# A nanobody against a bacterial esterase

The site on this bacterial esterase posed a problem of mixed chemistry. Its helices and loops placed aromatic rings and methionine beside carboxylates, amides and histidines, so a binder had to cover nonpolar surface without leaving polar groups stranded. All structures and outcomes here came from computation, not from experiment.

Target sequence: MGMRREFHRMYSPAVGRDMDFLVFGHYGAPVIAFPSGGGHFYDFENNGMIAAVGHLIEAGKIKVYCPDGLDHESWLNDGLDVHWRGVRHNAYEDFILYDLVRWIRDDCHDHSLRVALTGCSLGAYHAANMALKYPHVFHYSLCMSGRYDLGAIVGGGSGSMEFYFNNPLAYMYNVHGTELDHIRYNTHVALVCGQGAWEGKCLNETHRLADILRDKGISHERDIWGHDVEHHWYWWRQQIAFHLGKTFG

Starting nanobody: QVQLQESGGGLVQPGGSLRLSCSASGSISSLFLVGWYRQALGKQRELVANIARDGNTNYIDSVKGRFTISRDNAKNMVYLQMNSLKPEDTAVYFCNAARLQSPYSLRYKSYWGQGTQVTVSS

In silico complex, binder last:
């Protein structure tokens, strides 16, 4: 492929260190692609996800930005109390929201540009959570085989403010009025999940989040694939191609 | 710019009861989440209980069944009823609240009260 591919390194004041990311494409709607749980900036490409949407990228329909993850310093850090995992996660959100989105807007020459999100597994959690929290920036999220019950992700509940405000299965019940209207009118959440091997927890949590979005009147899609569709990059390559092709093609 | 003020702390014997109160400048109905934290001498501050705008409550395991958090929007108050108190409940108790910074996102700001001492000792 002759598509633009660039590696960049950017200091994140919130994270307190350099964060790496890859950029793919020359024109089109910007998409941030989160790595799967514990993954890195190169994992989306190495698992064939860029190739799966290469036709959209080369046609100038989308530009894909693959940032590094912080899961091992945050939600997946078993050596850290859940409150402090949430503090680290919020630092990661600040990197995405204020550093990476700003960089994307400069790269696309549009300082009011809104951005799409996508990811698989824990990456889908990040895509859903940030789209629901920040609908003024993130207008679309494609969430494949996601985990959305933060208590299950960290192995127990927490009452910390940082845990609550990152648990969409909890905070969405308390979203009403003007805040709810902004989510309703400014973002769309596509929830995709198979029913095969290793999808059980993701399937349950996908239904639970989709039910909340339905009850709150939030624009969403619930796309449940067959019992042969597993928690795996093979199926995620097909799902990303289908959904991004439908939305941006 | 939310000011929180706690009251109701004091000295009590094991098995006794106290009711903590938290008042806020402005309406508590606009606060997304209000809760109680405590800090024992030499320990980190820990959550005790919280209550969301929709009335949903959370408690840490060590206080379940003994403590009850509630809110009264008309009186602009949040309460922590503490029953069957134990020496390990001895701590400074802080009221904490989250307010959304704008209607456009769920970005929040957190506010703390000054704290009120609870001492459980025979």
């Amino acid at each position: 492929m002759g598509m633009r591919r660039e590696f960049h390194r950017m200091y994140s004041p919130a994270v307190g260190r350099d964060m790496d990311f890859l950029v793919f494409g020359h024109y089109g709607a910007p998409v941030i692609a989160f790595p799967s749980g514990g993954g890195h900036f190169y994992d989306f490409e190495n698992n064939g996800m860029i190739a799966a949407v290469g036709h959209l990228i080369e046609a100038g329909k989308i530009k894909v930005y693959c940032p590094d993850g912080l899961d091992h310093e945050s939600w997946l850090n078993d050596g850290l109390d859940v409150h402090w995992r949430g503090v680290r996660h919020n630092a990661y959100e600040d990197f995405i929201l204020y550093d990476l989105v700003r960089w994307i807007r400069d790269d696309c020459h549009d300082h009011s540009l809104r951005v799409a999100l996508t990811g698989c597994s824990l990456g889908a959690y990040h895509a859903a959570n940030m789209a629901l929290k920040y609908p003024h920036v993130f207008h679309y999220s494609l969430c494949m085989s996601g985990r959305y019950d933060l208590g299950a992700i960290v192995g127990g509940g927490s009452g910390s403010m940082e845990f609550y405000f990152n648990n969409p299965l909890a905070y969405m019940y308390n979203v009403h009025g003007t805040e709810l209207d902004h989510i309703r009118y400014n973002t769309h959440v596509a929830l995709v999940c198979g029913q095969g091997a290793w999808e059980g927890k993701c399937l349950n949590e996908t239904h639970r989040l989709a039910d909340i979005l339905r009850d709150k009147g939030i624009s969403h899609e619930r796309d449940i694939w067959g019992h042969d569709v597993e928690h795996h990059w093979y199926w995620w390559r097909q799902q990303i191609a289908f959904h991004l092709g439908k939305t941006f093609g | 710019q939310v000011q929180l003020q706690e009251s109701g702390g004091g000295l009590v014997q094991p098995g006794g009861s106290l009711r903590l109160s938290c008042s806020a400048s402005g309406s508590i109905s606009s606060l997304f989440l209000v809760g109680w934290y405590r800090q024992a001498l030499g320990k980190q501050r820990e959550l005790v209980a919280n209550i969301a705008r929709d009335g949903n409550t959370n408690y840490i395991d060590s206080v379940k069944g003994r403590f009850t958090i509630s809110r009264d929007n008309a009186k602009n108050m949040v309460y922590l009823q503490m029953n069957s108190l134990k020496p390990e409940d001895t701590a400074v108790y802080f009221c904490n609240a989250a307010r959304l910074q704008s209607p456009y996102s769920l970005r929040y700001k957190s506010y703390w009260g000054q704290g009120t001492q609870v001492t459980v000792s025979s």

Numbering is sequential along each chain and follows no antibody scheme. Each variant was built on, and compared with, the best design so far, called the parent.

## A52H, R53N, P103Q and R107A

Binder A52 and R53, in CDR2, touched target N174, and R53 formed a salt bridge with target E179. In CDR3, P103 met target T178, while R107 engaged target D94 and Y98. Our calculations indicated that the four edits strongly disfavored complex formation. No reliable pose emerged. Losing two salt bridges may have mattered, but no edit was isolated.

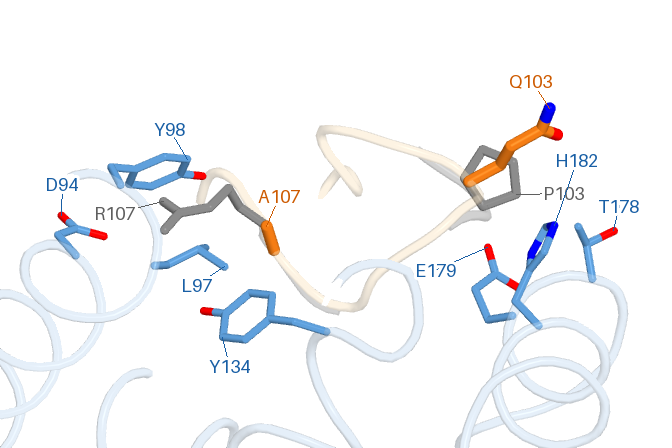
P103Q and R107A near target T178, D94 and Y98, with old side chains gray, new ones orange and target residues blue. In every panel, a dashed line is a polar contact in that particular model; the discussion ignores those that don't recur across predictions.

## A97N, A98E, Y104F and R107K

Within CDR3, A97 grazed target M161, A98 rested on target M161 and F165, Y104 met target H136 and H182, and R107 paired with target D94. The predicted effect was a severe impairment. The binder could not be placed with confidence. A carboxylate facing nonpolar side chains was one possible cause among the four edits.

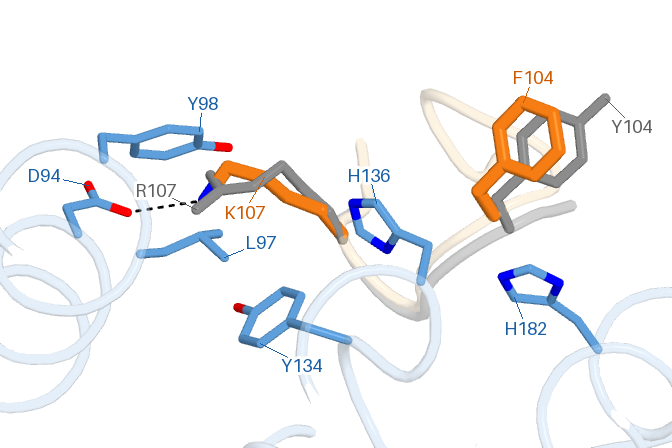
R107K and Y104F near target D94, Y98, H136 and H182.

## L33D

L33, in CDR1, lay against target M161 and Y164. With L33D engineered in, the target was predicted to find the binder a far looser partner. No dependable complex formed in the model, probably because aspartate is costly to strip of water and cannot replace leucine's hydrophobic contact.

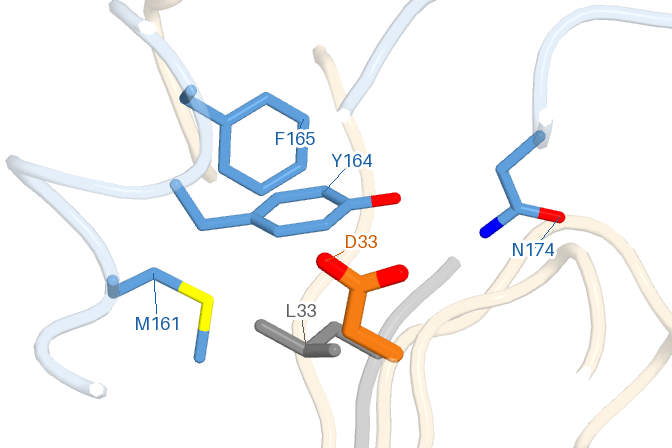
L33D, laid onto the parent's pose, near target M161, Y164 and F165.

## R107F

Besides its salt bridge to target D94, binder R107 leaned on target Y98 and hydrogen-bonded to it. The binder with R107F was a much weaker predicted hit than the parent. Phenylalanine only brushed target Y98, K133 and Y134, suggesting that a ring could not substitute for arginine's charge and hydrogen bonding.

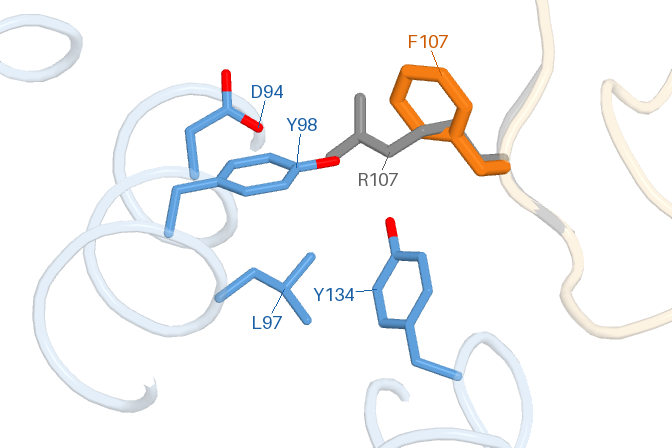
R107F near target D94, Y98 and Y134.

## S30R, F32L, R99A and P103E

S30 in CDR1 and R99 in CDR3 had no persistent target contacts. Binder F32 covered target Y164, F165, N174 and V175, and P103 touched target T178. Swapping in these edits was predicted to give a stronger binder, which became the parent.

R30 formed a salt bridge with target E179, L32 retained target F165 and N174, and E103 reached target T178 and H182. Binder A52 and S110 also gained contacts with target Y164 and M161, respectively. The new charge pair plausibly helped, although the credit belonged to the group.

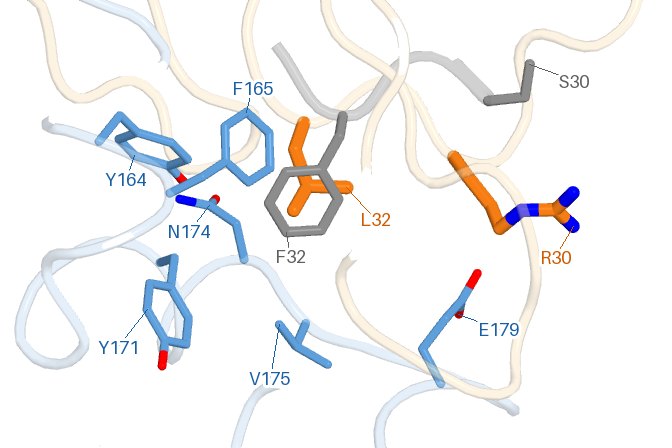
F32L and S30R near target F165, N174 and E179.

## A98G

The methyl group of binder A98 sat against target M161 and F165. Our calculations indicated that A98G favored complex formation, and it was carried forward. Glycine scarcely reached either residue, and binder S110 eased off target M161. Less contact thus accompanied a better result, perhaps because glycine relieved crowding or freed the backbone.

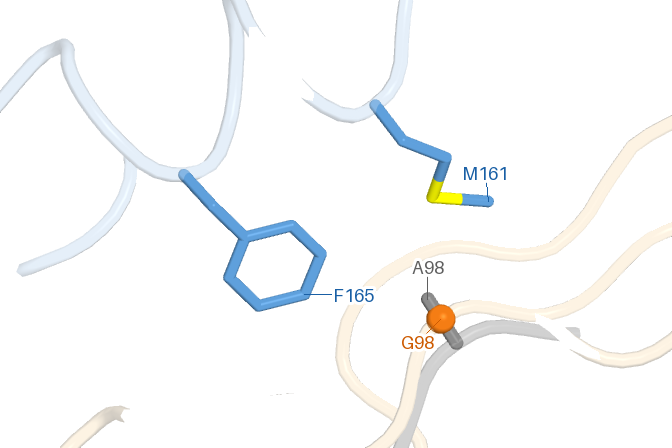
A98G beside target M161 and F165.

## L32E, L33F, A97G and S110R

In CDR1, L32 touched target F165 and N174, and L33 touched target M161 and Y164. In CDR3, A97 and S110 skimmed target M161. The combination was a probable impairment, and a large one. No convincing pose was found. New charges around the nonpolar patch could have been responsible, but the effects were inseparable.

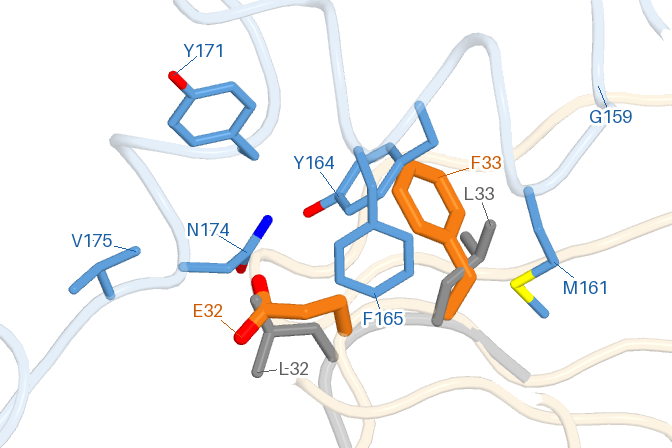
L33F and L32E, laid onto the parent's pose, near target M161, Y164, F165 and N174.

## Y104T

Binder Y104 rested on target H182 and made backbone hydrogen bonds to target H136 and H182. Given Y104T, the binder was expected to be an essentially unchanged partner, and the parent was retained. Threonine kept the bond to H136 and the packing against H182, so the aromatic ring appeared dispensable.

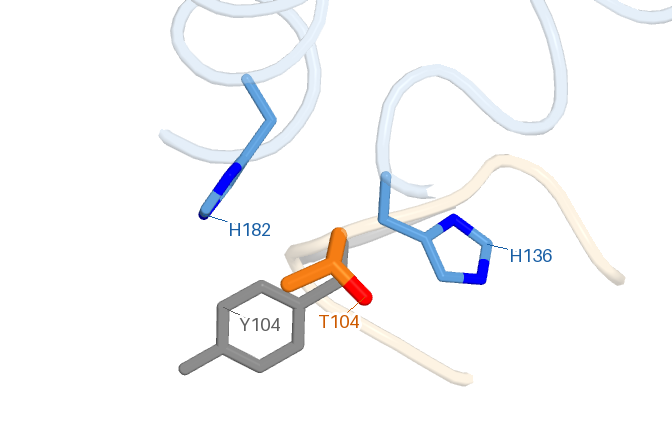
Y104T near target H136 and H182.

## G98V

Binder G98 made only glancing contact with target M161 and F165. The G98V variant was computed to be a far weaker hit than the parent. It had no trustworthy pose. Since glycine had also outperformed alanine, branched valine probably demanded more room than was available.

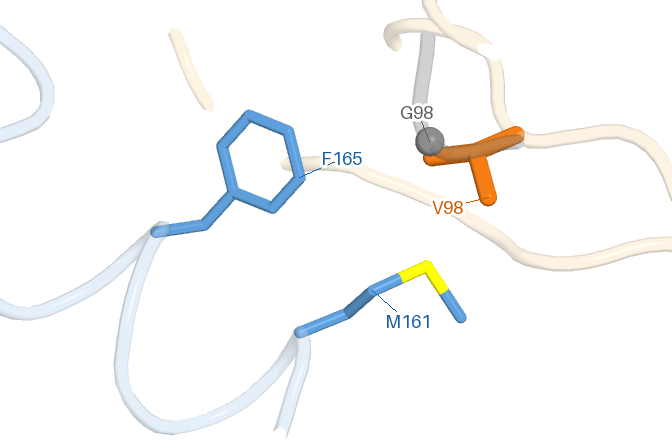
G98V beside target M161 and F165.

## N50Y

N50, in CDR2, hydrogen-bonded to the backbone of target G159. Swapping in N50Y left a weaker predicted binder. Tyrosine gave up that bond and lay against target Y164, while binder Y37 and Y108 gained hydrogen bonds to the target's M161 backbone and N90, respectively. These additions apparently did not repay the loss of the small amide's fit.

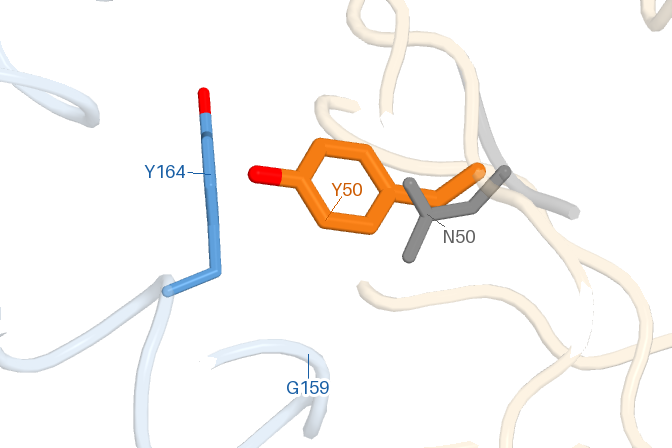
N50Y near target G159 and Y164.

## S105T

S105, in CDR3, touched target Y134. Our calculations indicated that S105T was roughly neutral toward complex formation, and it was not kept. Threonine touched both Y134 and H136 of the target. Binder E103 gained a hydrogen bond to target H182, while R107 lost one to target Y98 and met Y134. These small changes may have cancelled.

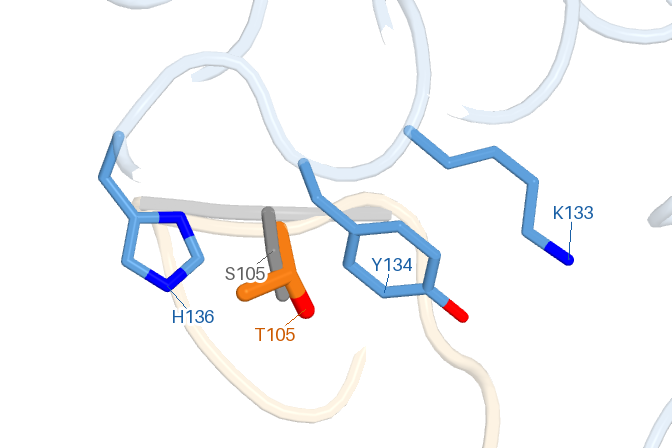
S105T near target K133, Y134 and H136.

## G98N

Binder G98 offered no side chain to the neighboring target M161 and F165. The forecast for G98N was a major impairment. Asparagine pressed against both residues, and binder R107 gained contact with target Y134. As with alanine and valine, added bulk seemed unwelcome, here perhaps compounded by an amide facing nonpolar surface.

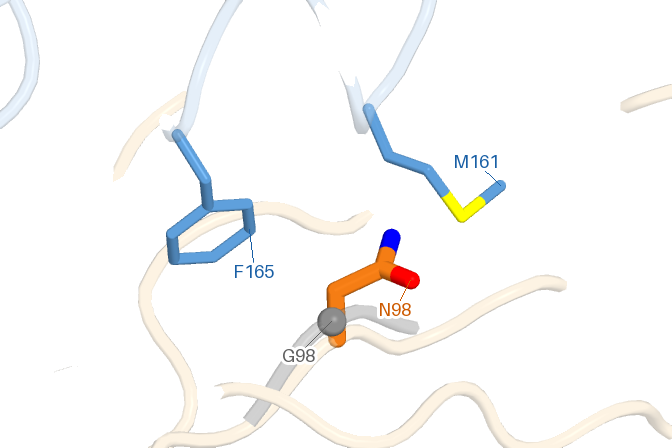
G98N beside target M161 and F165.

## R53L

In this parent, binder R53 touched target N174 and H176 and hydrogen-bonded to the N174 backbone. With R53L built in, the target was predicted to gain a tighter partner, and this variant became the parent. Leucine kept only the packing against N174, and binder L100 lost contact with target F165. The contacts did not explain the gain, although arginine may have become expendable once R30 had taken over its salt bridge to target E179.

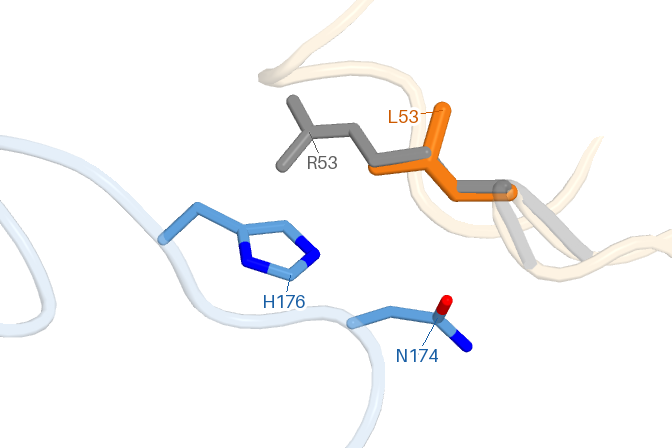
R53L near target N174 and H176.

## L32F, L33F, E103H and Y104R

Binder L32 and L33 together covered target M161, Y164, F165 and N174. Binder E103 met target T178, and Y104 met target H136 and H182. The variant was a weaker predicted hit than the parent. Both phenylalanines contacted the nonpolar patch, H103 kept T178, and R104 touched both target histidines without the backbone hydrogen bond. Crowding in CDR1 or that missing bond might have contributed.

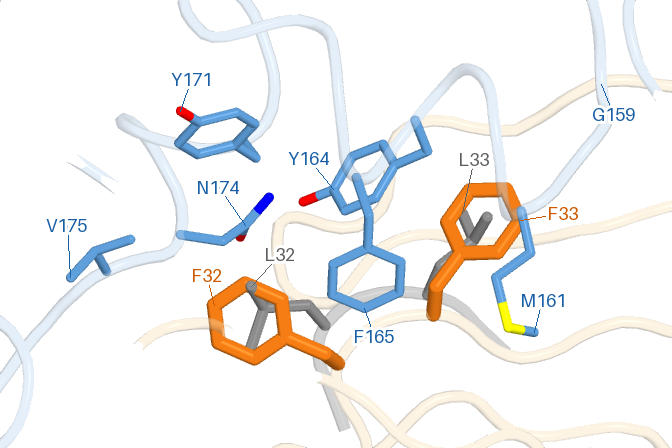
L32F and L33F near target M161, Y164, F165 and N174.

## S105Y

The small side chain of binder S105 adjoined target Y134. Swapping in S105Y was expected to weaken binding. Tyrosine still touched Y134, but binder R107 shifted from target Y98 to Y134, and binder Y108 gained a hydrogen bond to target E162. Because threonine had been tolerated, the ring's bulk was the likely difficulty.

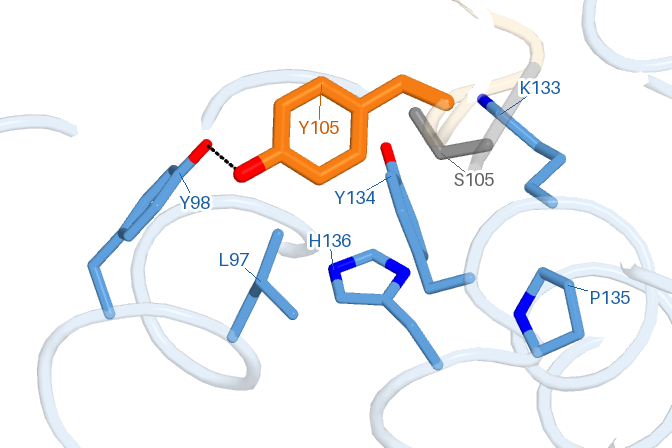
S105Y near target Y98, Y134 and H136.

## Y108N

Y108, in CDR3, lay across target M161 and F165. Our calculations indicated that Y108N made little difference to complex formation, so the parent stood. Asparagine retained only F165. Binder L100, L106 and R107 gained contacts with target F165, L132 and N90, respectively, while R107 let go of target Y98. The neighbors may have compensated for the missing ring.

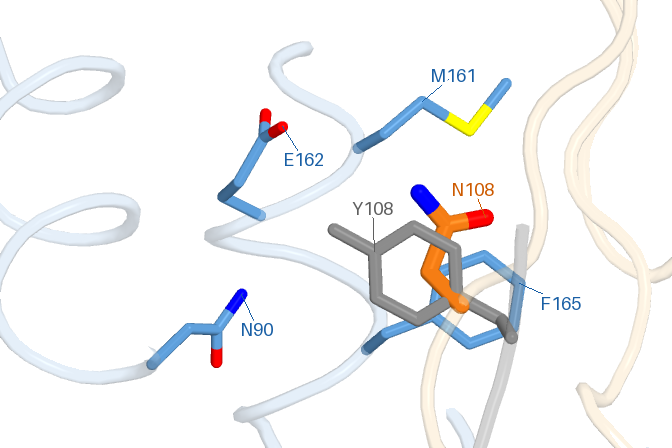
Y108N near target M161 and F165.

## The resulting design

The best design carried S30R, F32L, R53L, A98G, R99A and P103E. It ranked far above the start, and its interface was predicted with confidence.

Final nanobody: QVQLQESGGGLVQPGGSLRLSCSASGSISRLLLVGWYRQALGKQRELVANIALDGNTNYIDSVKGRFTISRDNAKNMVYLQMNSLKPEDTAVYFCNAGALQSEYSLRYKSYWGQGTQVTVSS

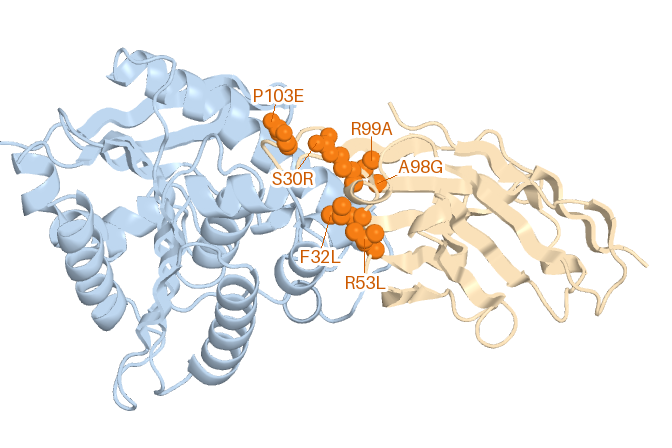
The whole final complex, with the target pale blue, the binder pale orange and side chains that differ from the start as orange spheres.

## What the predictions favored

At the target's nonpolar patch of M161, Y164 and F165, the predictions favored leucines at binder positions 32 and 33, although position 32 was never edited alone. Position 98 did best as glycine, and every side chain tried there fared worse.

Around that patch, the favored design matched polar groups: binder R107 with target D94, binder N50 with the target G159 backbone and, on evidence from a combined edit, binder R30 with target E179. The backbones of binder D54, Y104 and L106 bonded to target N174, H136 and K133, respectively. Leucine was preferred to arginine at position 53, position 105 suited serine or threonine, and positions 104 and 108 each tolerated a smaller polar residue.

The changes to avoid, by these predictions, were a carboxylate against the nonpolar patch, bulk at position 98, tyrosine at position 50 or 105, and loss of the arginine at position 107.